# A minibinder against a putative thioesterase

The starting design is a 73-residue minibinder that lays a helix and a strand against a putative thioesterase superfamily protein from Megalodesulfovibrio gigas. All structures and outcomes here are computed, so every statement about binding is a prediction from a modeled interface.

Target: MVMSHQMLPEDANPYGSVHGGVILKHIDTTGGVAAMRHARTNVVTASIDRVDFLKPVRVGDLAIFTARLEYAGRTSMDVSVSVIGEDLITGRTQHCAQAMLTYVALDRDGHPIPVPPLLLETDEERQRSEAAAARRKRSAEDKKATRQRG

Starting design: MKEEEIVIYDAKNIYDLYSRLEDQIYREKGEGIISLENVPMTDNPEAALGTTIIYEDKDGEKTRYRLRYIREQ

The binder's second strand pairs with the target strand running from Ile48 to Phe53, through backbone hydrogen bonds from binder Ile34, Leu36, Asn38 and Val39. Its first helix meets the target helix at Gly20, Gly21, Leu24 and Lys25. Each variant is compared with the current lead, initially this design. Below, residues are the binder's unless marked as the target's.

## L36F+V39R

This variant is predicted to bind far worse. Both positions keep their strand pairing, with Phe36 against target Phe53 and Arg39 against target Ile48. However, Ile34 loses its packing with target Phe53, and Met41 with target Asp28. The larger side chains may unsettle their neighbors.

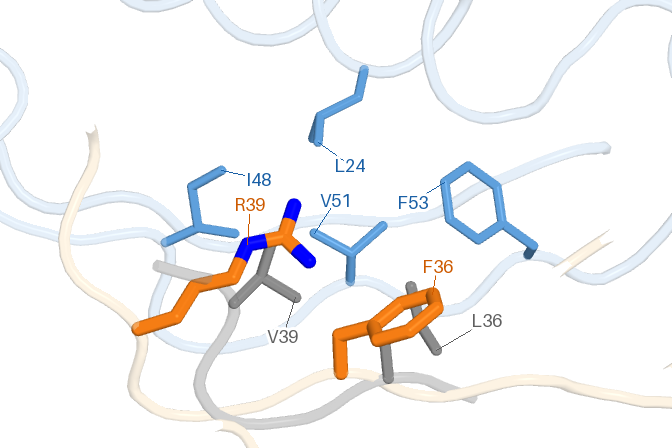
L36F+V39R beside target Leu24, Ile48, Val51 and Phe53, with old side chains gray, new ones orange and target residues blue. Each close-up shows one of several predicted models, with close polar atoms joined by dashes; some don't hold up in repeat predictions, and the text doesn't count them.

## I34R+L36R

The pair is predicted to diminish binding sharply. Ile34 and Leu36 both lie against target Phe53 in the lead, whereas the variant cannot be placed reliably. Charged side chains probably make poor partners for that aromatic ring.

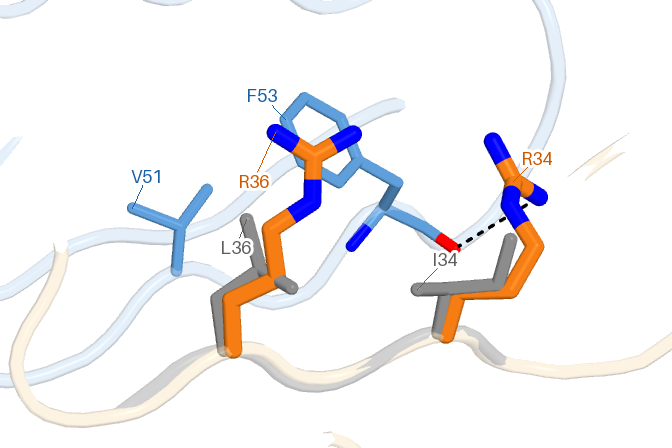
I34R+L36R with target Val51 and Phe53.

## Y18F+S35T

This variant is predicted to bind better and becomes the current lead. Ser35 hydrogen-bonds to target Arg50 and Asp52; Thr35 keeps the Asp52 bond and rests against Arg50. Phe18 only grazes target Leu24, which Tyr18 packs against, and Tyr26 loses its bond to the target Phe53 backbone. Threonine's preference for strands may help, though neither substitution is tested alone.

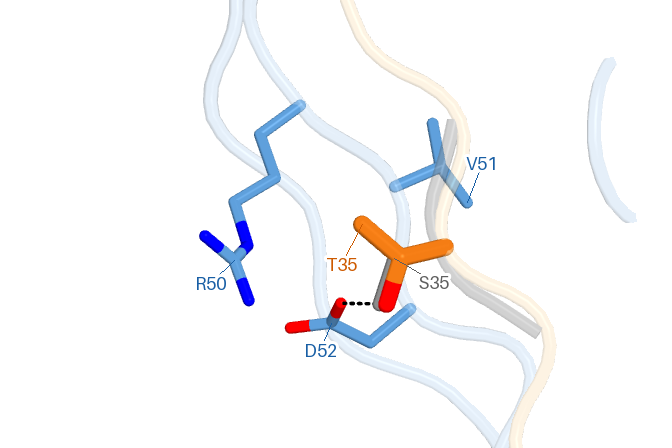
S35T with target Arg50, Val51 and Asp52.

## I34L+P45L

Together these are predicted to boost binding, and both are carried forward. Leu34 retains isoleucine's backbone bond and packing with target Phe53, while Leu36 gains contact with target Val51 and Glu37 packs against target Arg50. Position 45, in the second helix, has no lasting target contact either way, so any contribution from it is probably indirect.

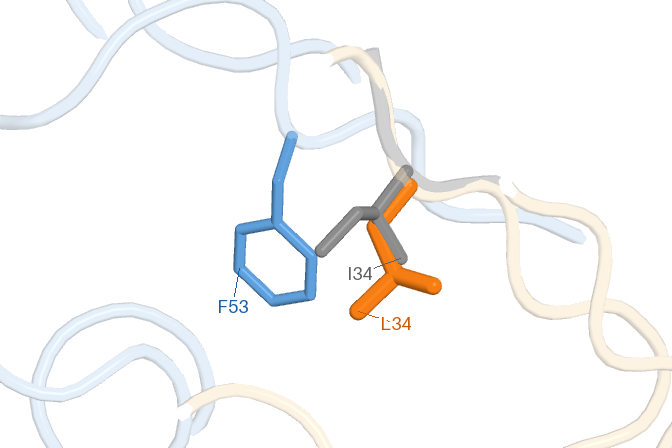
I34L with target Phe53.

## E31Q+L34A

Predicted binding is far worse. In its loop, Gln31 keeps glutamate's contact with target Pro56 but loses a hydrogen bond to target Ser17 and a salt bridge to target Arg58. Ala34 still pairs with and touches target Phe53, but Leu36 loses target Val51. Both the missing charge and the smaller hydrophobic surface could matter.

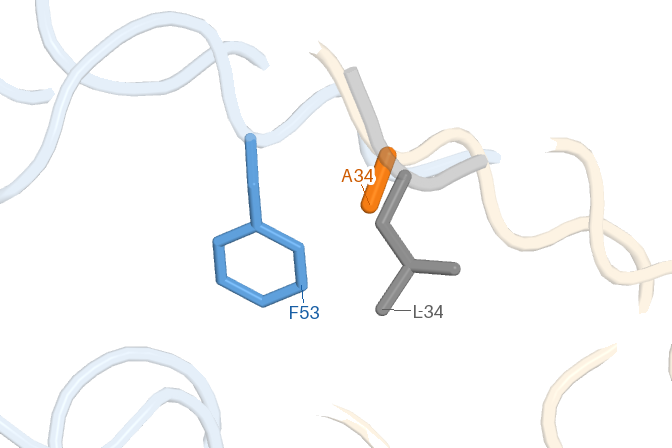
L34A with target Phe53.

## Y15R+V39N

These substitutions are predicted to diminish binding greatly. In the lead, Tyr15 covers target Gly21, Leu24 and Lys25 and hydrogen-bonds to target Asp28, while Val39 sits against target Ile48. The variant has no dependable bound arrangement, plausibly because both nonpolar contact surfaces become polar.

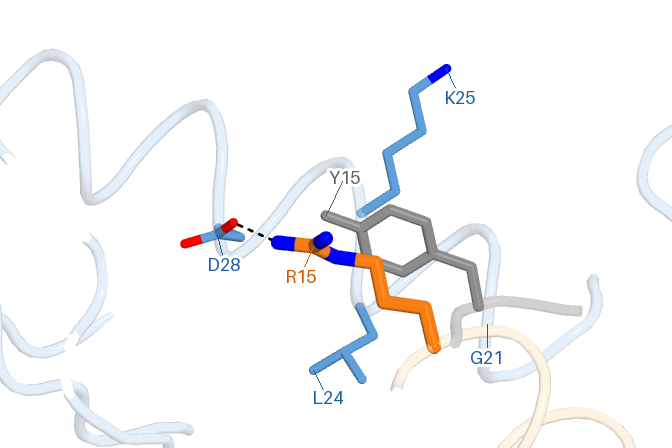
Y15R with target Gly21, Leu24, Lys25 and Asp28.

## E22M+L34I

The variant is predicted to bind better and takes over as the current lead. Glu22 hydrogen-bonds to the target Gly20 backbone; Met22 instead nestles against target Gly20 and Phe53, and Asp23 gains bonds to target Asn13 and His19. The restored Ile34 keeps its backbone pairing but no longer packs against Phe53, and Leu36 loses target Val51. Flexible, nonpolar methionine plausibly suits the ring, although its effect is not isolated.

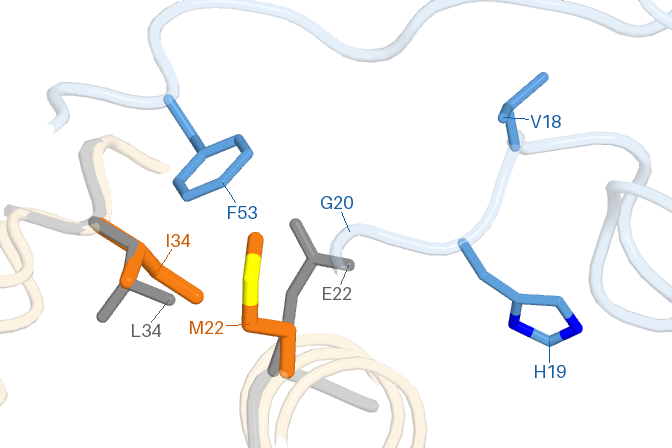
E22M+L34I with target Val18, His19, Gly20 and Phe53.

## G32S+L36N

This pair is predicted to bind much worse. Like glycine, Ser32 merely brushes target Phe53 and Leu54. Asn36 keeps the backbone bond to target Val51, but its side chain contacts Val51 in place of Phe53. New bonds from Tyr15 to target Asp28 and Glu31 to target Ser17 apparently cannot offset a polar amide in this hydrophobic spot.

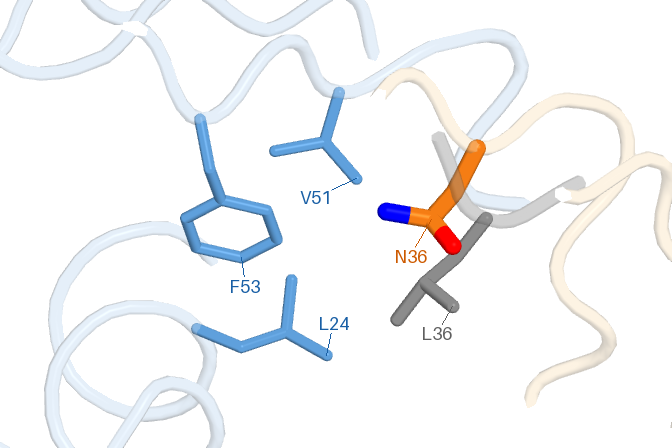
L36N with target Leu24, Val51 and Phe53.

## M22G+I33V

The substitutions are predicted to diminish binding. Gly22 gives up methionine's contacts with target Gly20 and Phe53, while Val33, like isoleucine, stays against target Leu54. Position 22 is the likelier cause, since glycine both removes packing and tends to destabilize helices.

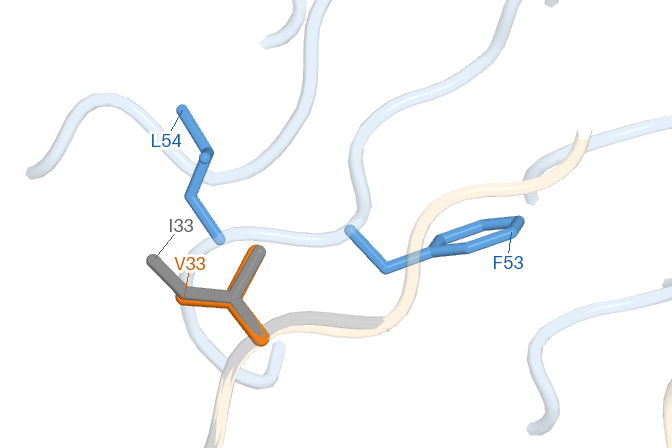
I33V with target Phe53 and Leu54.

## S19L+I33F

Here the design is predicted to bind far worse. Leu19 touches target His19 and Gly21 but cannot make serine's hydrogen bond to the Gly21 backbone. Tyr15 loses that glycine while gaining a bond to target Asp28, and Phe33 keeps the contact with target Leu54. Leucine may be too bulky where the helices meet.

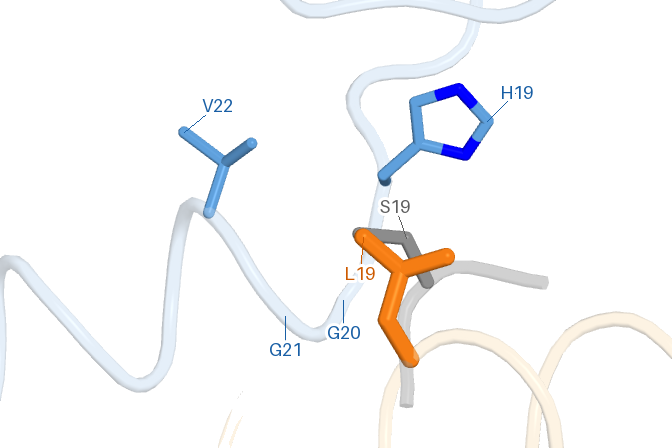
S19L with target His19, Gly20, Gly21 and Val22.

## E31S+T35P

This combination is predicted to diminish binding severely. Ser31 loses glutamate's faint contact with target Pro56. Pro35 only skims target Arg50, Val51 and Asp52, giving up threonine's packing and hydrogen bond. Proline also lacks a backbone NH and probably distorts the pairing strand.

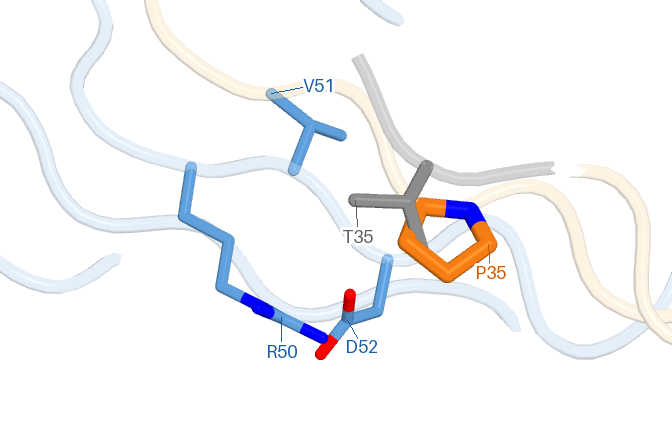
T35P with target Arg50, Val51 and Asp52.

## V39A+M41V

Predicted binding is about the same, and the lead stays. Ala39 preserves valine's backbone bond and packing with target Ile48. In the following loop, Val41 keeps methionine's Ile48 contact and adds target Thr45, while Tyr15 gains a bond to target Asp28. This end seems to tolerate smaller nonpolar residues.

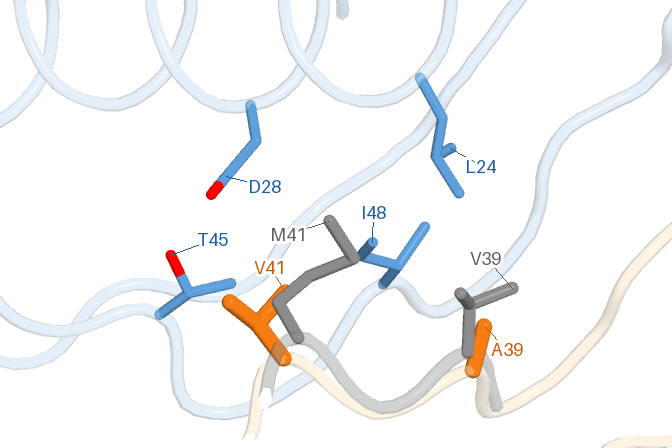
V39A+M41V with target Leu24, Asp28, Thr45 and Ile48.

## T35Q+E37R

The variant is predicted to bind about as well as the lead, which is retained. Gln35 and Arg37 both lie against target Arg50, but threonine's bond to target Asp52 and glutamate's salt bridge to Arg50 disappear. Those polar links appear dispensable, perhaps because they are exposed to water.

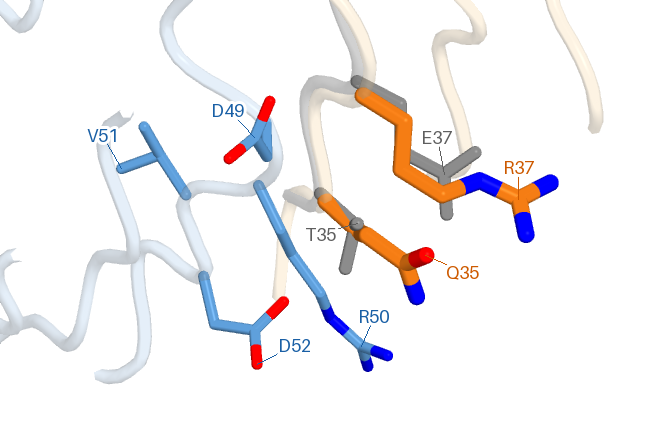
T35Q+E37R with target Asp49, Arg50, Val51 and Asp52.

## D23E+I34E

These substitutions are predicted to bind worse. The longer Glu23 touches target Asn13 but loses aspartate's hydrogen bonds to target Asn13 and His19. Glu34 keeps the backbone bond to target Phe53 while bringing a charge near its ring. Either could account for the decline.

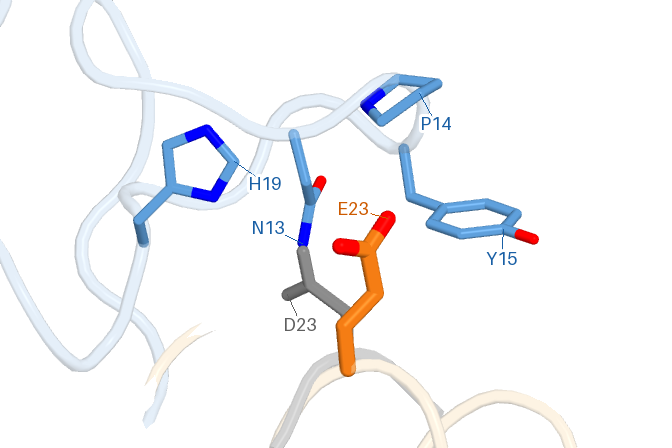
D23E with target Asn13, Pro14, Tyr15 and His19.

## E37R+M41Q

The pair is predicted to leave binding essentially unchanged and is not kept. Arg37 replaces the salt bridge with a like charge near target Arg50. Gln41 retains the contact with target Ile48, adds target Thr45 and hydrogen-bonds to target Asp28. These effects may cancel, or both may be small.

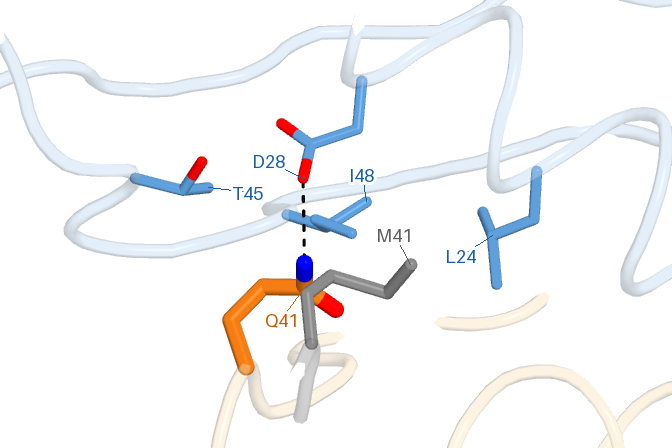
M41Q with target Leu24, Asp28, Thr45 and Ile48.

## Y15S+L36D

This variant is predicted to bind far worse, and its position on the target becomes uncertain. Serine removes the ring covering target Gly21, Leu24 and Lys25, and aspartate puts a charge where Leu36 meets target Phe53. Helix and strand probably each lose an anchor.

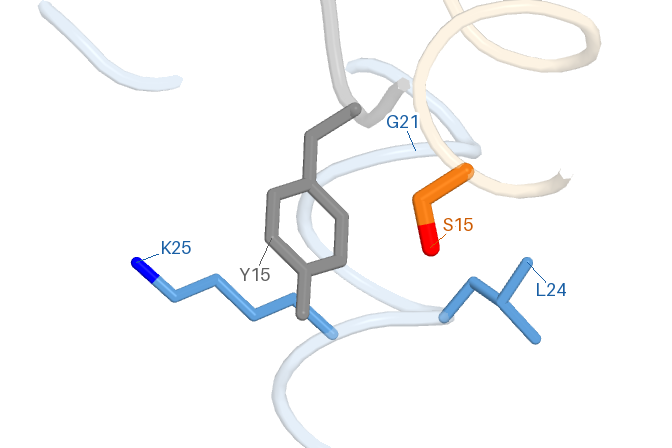
Y15S with target Gly21, Leu24 and Lys25.

## D10N+N44D

Little change in binding is predicted, and the lead stands. Neither loop position has a persistent target contact before or after substitution, which likely explains the indifference.

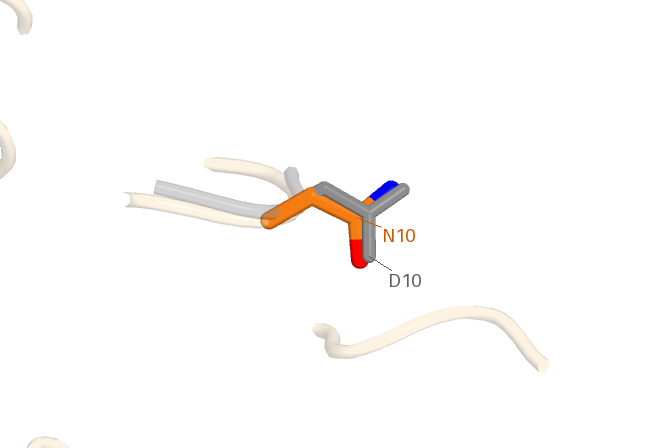
D10N, with no target residue near enough to draw.

## Y18F+E22M+S35T+P45L

The best design overall carries these four substitutions, with position 34 back to isoleucine. It is predicted to bind far better than the start, and its interface is modeled with confidence.

Final design: MKEEEIVIYDAKNIYDLFSRLMDQIYREKGEGIITLENVPMTDNLEAALGTTIIYEDKDGEKTRYRLRYIREQ

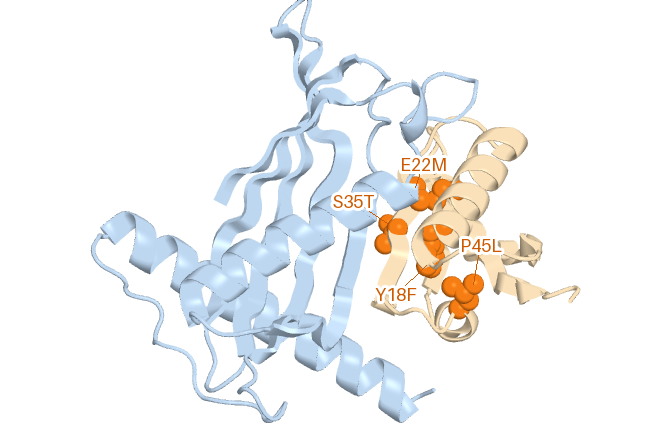
The final complex, with the target pale blue, the binder pale orange and side chains that differ from the start as orange spheres.

## What this target wants

The predictions favor a regular strand paired with target Ile48 to Phe53 through binder positions 34, 36, 38 and 39, with nonpolar cover for target Phe53. Leu36 looks central, since every variant replacing it fares far worse. Position 34 suits isoleucine or leucine, Ile33 covers target Leu54, and position 39 suits valine or alanine.

On the helix, the predictions favor aromatic Tyr15 and Phe18 against target Leu24, small Ser19 bonded to target Gly21, nonpolar Met22 beside target Phe53, and short Asp23 reaching target Asn13 and His19. Thr35 fits between target Arg50 and Asp52, though glutamine is tolerated, and positions 37 and 41 are permissive.

Substitutions to avoid are charges at 34 or 36, polar replacements at 15, 36 or 39, bulk at 19 or 36, alanine at 34, glycine at 22 and proline at 35. Because all substitutions come in pairs, these single-position preferences remain inferences.